Biochemist: A phenylalanine sits amid the helical residues of this site on a bacterial winged helix-turn-helix domain-containing protein. What does the minibinder put against it?

Target: MFKERREYMTELNPFKDNDPAIIQRLVFNLLNKGGKYSSADISIKLHISDPRGHIAKLRQKGVPILDEWCVSELGNRYKRYFIL

Starting binder: MSVREEIREFARRLAELARTDPRAAASVIEGLRRFADSLGPDSPEELLARLREVFRNAPEPEEPASPREVKRALWFLLLYVDEDEEIRRLIREF

Predicted starting complex, target first:
Amino acid sequence: MFKERREYMTELNPFKDNDPAIIQRLVFNLLNKGGKYSSADISIKLHISDPRGHIAKLRQKGVPILDEWCVSELGNRYKRYFIL
Amino acid sequence: MSVREEIREFARRLAELARTDPRAAASVIEGLRRFADSLGPDSPEELLARLREVFRNAPEPEEPASPREVKRALWFLLLYVDEDEEIRRLIREF
């Protein structure tokens, strides 16, 4: 039985909403590749519902996530997040 | 030694390498960056297994590791061990 493999395959659904440690690593890995992402961009890319909560937790840990204000097509302000 | 302790030891060695041979550290950091291109390791155990290969086949980067790159690599490692005061200290030093 090649890895019965369960504990690493089934536990590794990057889209499981109830494992915040995995989600936080995914958010970090996305930002760490470079580029700037709004919360909507992150939500769409990682299929998660509240990226700002995960970003807040990463910031609480000390991760140097920066942000900048942008203006939407409707004139509303929003943030894009990034790591230098 | 536990998996988490081995990841801490890797972080310590990476920080020391960054001070004494920044070009070699850049090679290791590029190896770590390649893990993240595919969602990254799924567990501390998988991370450790991949770390053991990094020194064997490290790429040949053009530039020495910057302090920012070292910090990001250490943050990558720290997120796999949940919390580690020594890795945090290493991050603060860069």

Structural biologist: Binder helix 4 lays Trp75, Phe76 and Leu79 against that residue, target Phe28, while helix 2 and the following loop reach target Asn29 and Arg25. All structures and outcomes here are model predictions, with no measurements behind them.

Biochemist: What does p.Phe76Trp + p.Leu79Val do to the binder?

Structural biologist: The calculation disfavors it, and no reliable pose emerges. Both original side chains touch target Phe28, and Leu79 also reaches target Arg25 and Leu58. Valine may be too short, or tryptophan too bulky.

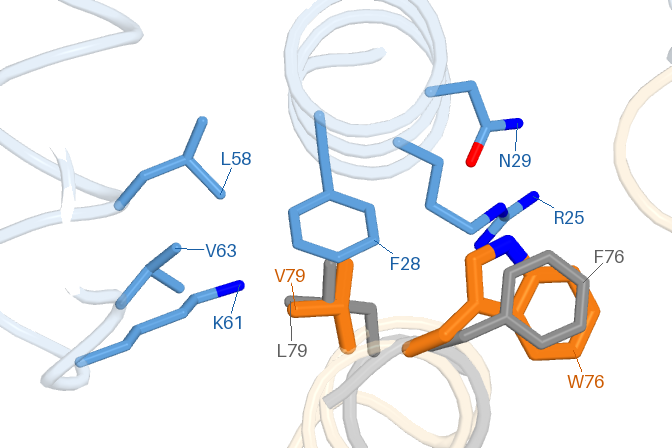
Substitutions p.Phe76Trp + p.Leu79Val overlaid on the earlier pose near target Arg25, Phe28 and Leu58, with old side chains gray, new ones orange and target residues blue. Each close-up shows one of several predicted models, with close polar atoms joined by dashes; the text goes by what most predictions agree on, which may be fewer bonds.

Biochemist: And p.Pro41Gly + p.Asp42Asn, at the end of helix 2?

Structural biologist: This ranks better and becomes the baseline. Gly41 gains a backbone hydrogen bond to target Arg25, and Asn42 keeps the one aspartate makes. Binder Asp37 also forms a salt bridge with target Lys33. Removing proline may let the backbone settle closer.

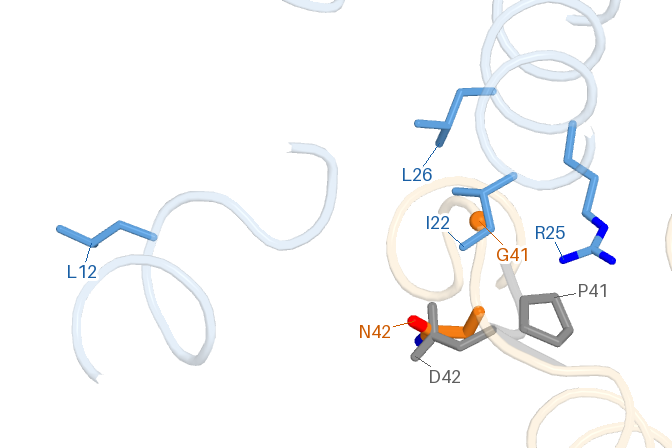
Substitutions p.Pro41Gly + p.Asp42Asn near target Ile22, Arg25 and Leu26.

Biochemist: What about p.Gly40Ala + p.Trp75Phe?

Structural biologist: Predicted binding is stronger, so both carry forward. Ala40 touches target Leu26, and its backbone hydrogen bond moves from target Asn29 to Arg25, while binder Ala36 picks up Asn29. Phe75 gives up target Lys61 but still covers Phe28, Gly62, Val63 and Pro64, a largely nonpolar patch suited to its ring.

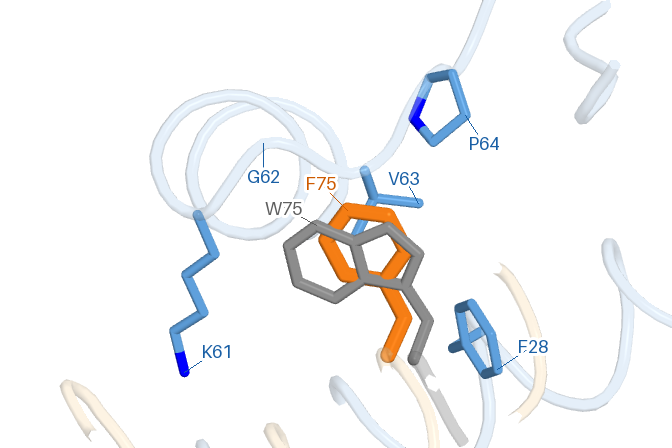
Substitution p.Trp75Phe beside target Phe28 and Lys61 through Pro64.

Biochemist: Then p.Asn42Asp + p.Phe75Trp?

Structural biologist: It ranks worse. Asp42 retains the backbone bond to target Arg25, and Trp75 regains target Lys61, so the contacts offer no clear explanation.

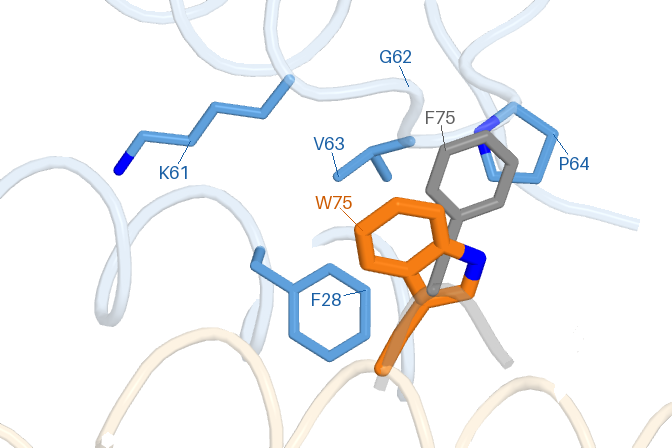
Substitution p.Phe75Trp beside target Phe28 and Lys61 through Pro64.

Biochemist: How does p.Leu78Lys + p.Asp82Val fare?

Structural biologist: The predicted effect is strongly negative. Lys78 bonds to the backbone of target Lys61, which leucine only grazes, but Val82 forfeits aspartate's salt bridge to it. Binder Arg88 loses that lysine too, and Asn42 releases target Arg25. Adding positive charge and removing negative charge beside a lysine is plausibly costly.

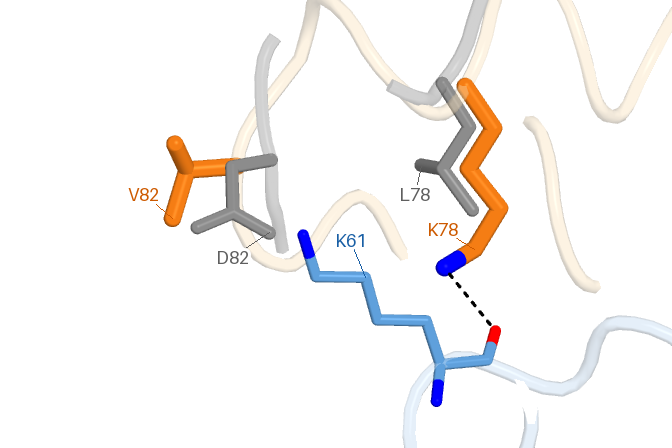
Substitutions p.Leu78Lys + p.Asp82Val beside target Lys61.

Biochemist: And p.Glu30Ala + p.Ala40Gly?

Structural biologist: The ranking is essentially unchanged, and the baseline stays. Position 30 has no lasting target contact either way. Gly40 loses the bond to target Arg25 and only brushes Leu26. This hints that Phe75 matters more than Ala40 in their joint gain, though neither is tested alone.

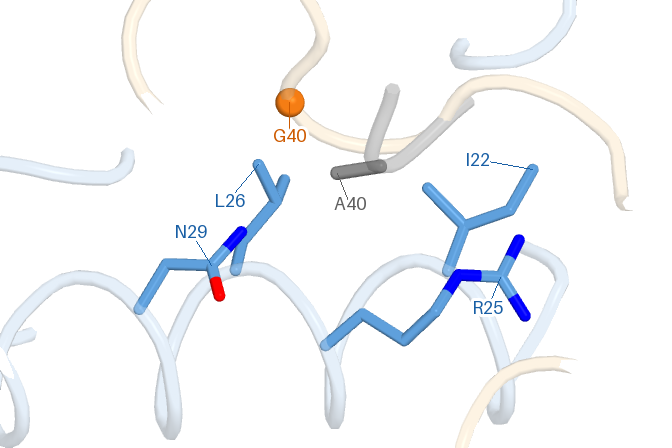
Substitution p.Ala40Gly near target Arg25, Leu26 and Asn29.

Biochemist: What happens with p.Asp37Glu + p.Ala40Asn?

Structural biologist: Predicted binding is weaker. Glu37 touches target Lys33 without the salt bridge. Asn40 loses the bond to target Arg25 and just skims Ile22 and Leu26, nonpolar neighbors that probably offer its amide little.

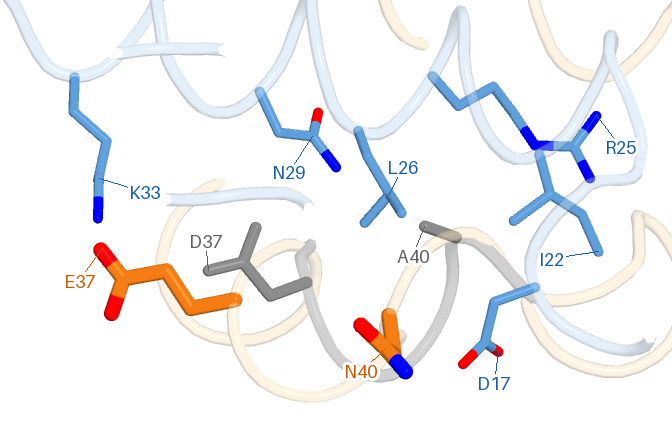
Substitutions p.Asp37Glu + p.Ala40Asn near target Ile22, Leu26 and Lys33.

Biochemist: And p.Asp37Leu + p.Leu79Phe?

Structural biologist: The calculation heavily disfavors it and finds no trustworthy pose. Leu37 cannot pair with the charge of target Lys33, and a rigid ring may fit poorly where Leu79 nestles among target Arg25, Phe28 and Leu58.

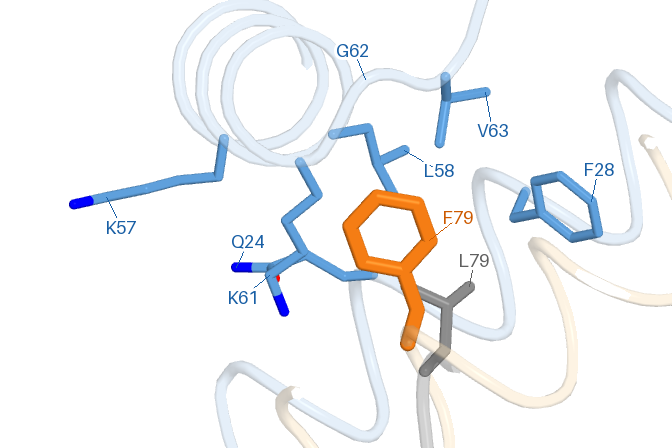
Substitution p.Leu79Phe overlaid on the earlier pose near target Phe28 and Leu58.

Biochemist: Where does p.Ala40Phe + p.Arg72Ala land?

Structural biologist: It ranks far worse. Phe40 still touches target Leu26 but loses the bond to Arg25. Arg72 lies against target Asn32 and Ile83 and bonds to the Leu84 backbone, whereas Ala72 scarcely reaches the target. Losing that long side chain probably contributes.

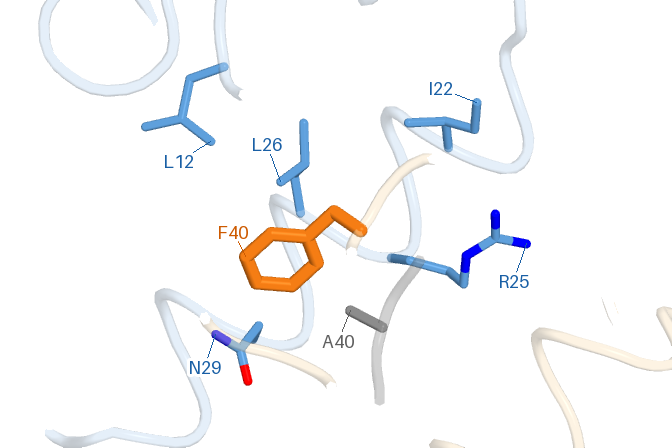
Substitution p.Ala40Phe near target Ile22, Arg25 and Leu26.

Biochemist: What about p.Ala36Asn + p.Phe75Arg?

Structural biologist: Predicted binding is much weaker, and the pose shifts. Asn36 hydrogen-bonds to target Arg25 and Asn29. Arg75 leaves target Gly62 and Val63 and bonds to Asn32 and the Leu84 backbone, while binder Asp37 and Ala40 lose target Lys33 and Leu26, respectively. The new polar bonds apparently cannot replace the original fit.

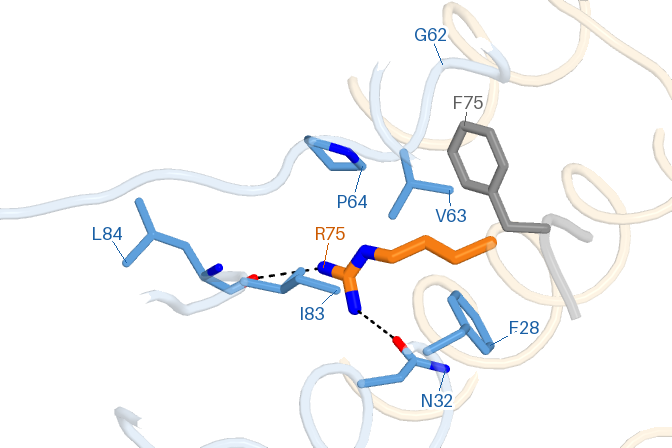
Substitution p.Phe75Arg near target Phe28, Asn32, Pro64 and Leu84.

Biochemist: And p.Leu79Trp + p.Asp82Glu?

Structural biologist: The predicted effect is severely negative, with no dependable pose. Glutamate preserves the charge that pairs with target Lys61, so I suspect tryptophan crowds the space by target Phe28 and Leu58, though the pair leaves that uncertain.

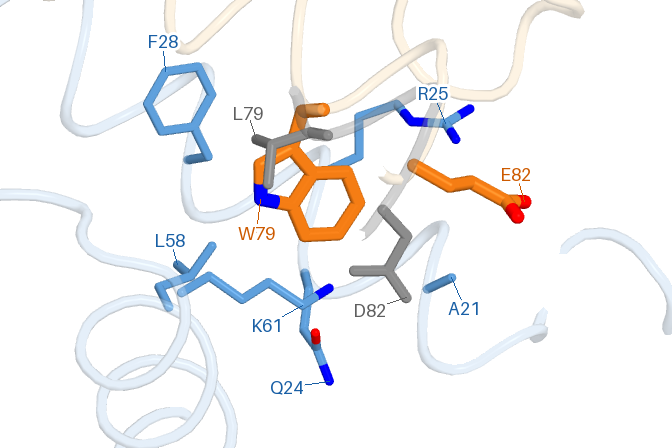
Substitutions p.Leu79Trp + p.Asp82Glu near target Phe28, Leu58 and Lys61.

Biochemist: How about p.Phe10Leu + p.Tyr80His?

Structural biologist: The calculation favors it, making it the baseline. Position 10, in helix 1, has no persistent target contact, and His80 rests against target Arg25 as tyrosine does. Binder Asp37 gains a hydrogen bond to target Asn29, while Asn42 loses its bond to Arg25. These contacts don't clearly account for the gain.

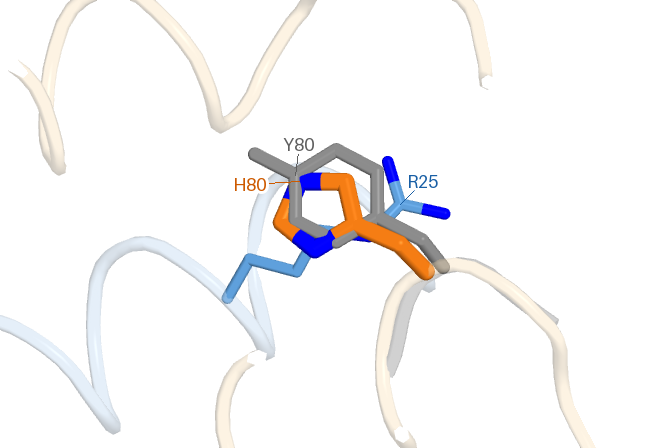
Substitution p.Tyr80His beside target Arg25.

Biochemist: Then p.Ala36Gln + p.Arg72Gln?

Structural biologist: This variant ranks worse. Gln36 adds packing and a hydrogen bond with target Asn29. Gln72 bonds to target Asn32 but loses Ile83 and the Leu84 backbone, which binder Arg68 takes up. Again, arginine's reach seems useful.

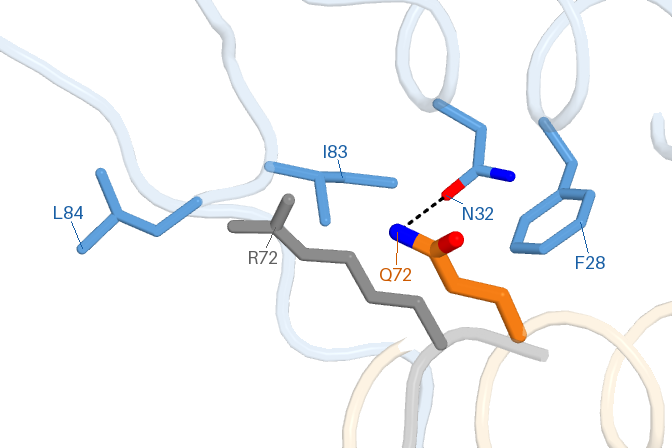
Substitution p.Arg72Gln near target Asn32, Ile83 and Leu84.

Biochemist: And p.Met1Gln + p.Ala36Gly?

Structural biologist: The predicted effect is negative. Position 1 makes no stable target contact, and Gly36 keeps the backbone bond to target Asn29. The contacts don't explain it, but glycine may loosen helix 2.

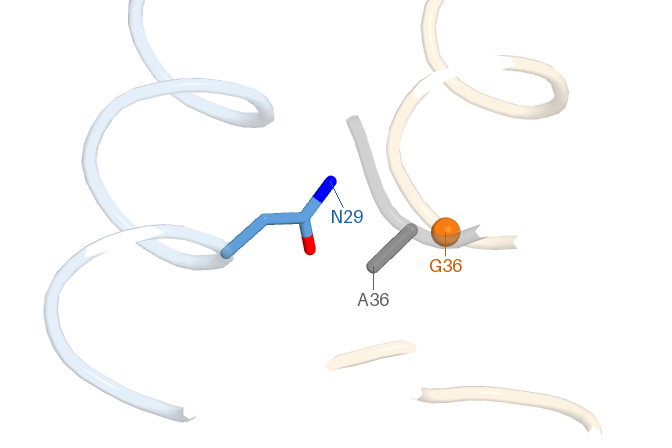
Substitution p.Ala36Gly beside target Asn29, with the old binder overlaid on the new pose.

Biochemist: What does p.Ala40Pro + p.Phe76Leu do?

Structural biologist: Predicted binding is far weaker. Pro40 still touches target Leu26, and Leu76 still touches target Phe28. However, binder positions 40 and 79 lose their backbone bonds to target Arg25, and Asp37 loses target Asn29. Proline may distort the end of the helix.

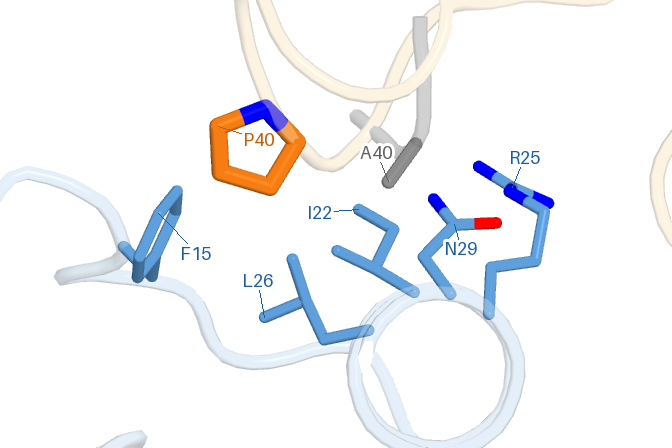
Substitution p.Ala40Pro near target Arg25, Leu26 and Asn29.

Biochemist: And p.Ala36Ser + p.Arg88Gln?

Structural biologist: The calculation disfavors it. Ser36 keeps the backbone bond to target Asn29. Gln88, in helix 5, still bonds to the backbone of target Lys61 but no longer packs against it. Lost packing or serine's lower helix propensity could be responsible.

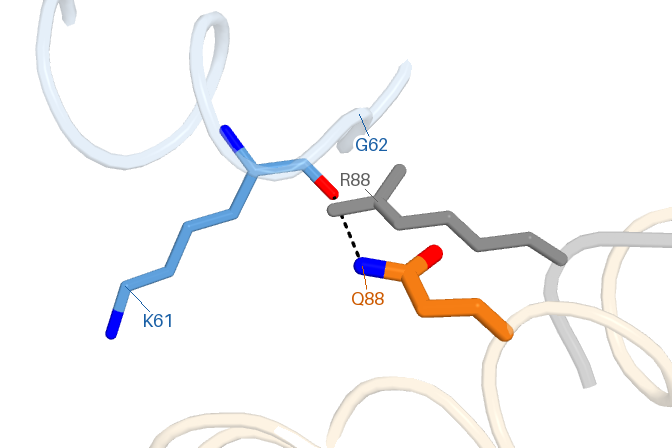
Substitution p.Arg88Gln beside target Lys61 and Gly62.

Biochemist: Which design comes out best?

Structural biologist: The one carrying p.Phe10Leu + p.Gly40Ala + p.Pro41Gly + p.Asp42Asn + p.Trp75Phe + p.Tyr80His. It ranks far better than the start, with a confidently predicted interface.

Final binder: MSVREEIRELARRLAELARTDPRAAASVIEGLRRFADSLAGNSPEELLARLREVFRNAPEPEEPASPREVKRALFFLLLHVDEDEEIRRLIREF

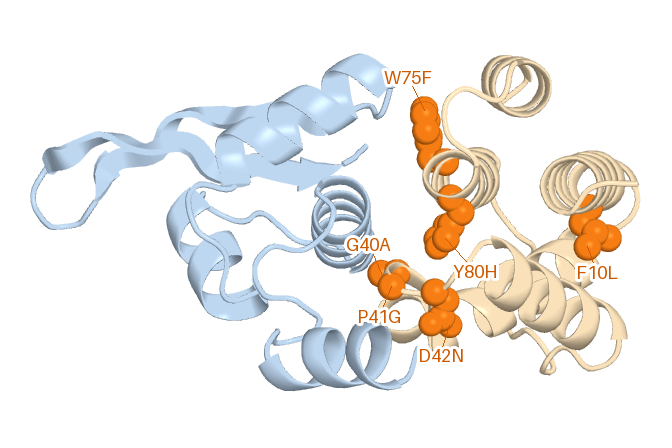
The final complex, with the target pale blue, the binder pale orange and side chains that differ from the start as orange spheres.

Biochemist: So what does this target want from a binder?

Structural biologist: The predictions favor a nonpolar cluster around target Phe28: phenylalanines at binder positions 75 and 76, and a medium-sized leucine at 79. Beside it, His80 meets target Arg25, and long arginines at 72 and 88 reach the backbones of target Leu84 and Lys61. On helix 2, they favor alanine at 36, a small residue at 40, glycine at 41, and aspartate at 37 to engage target Asn29 and Lys33.

They argue against resizing 79, charge at 75, bulk or proline at 40, shortening those arginines, and making the surroundings of target Lys61 more positive. Since every variant pairs two substitutions, these single-position preferences remain inferences.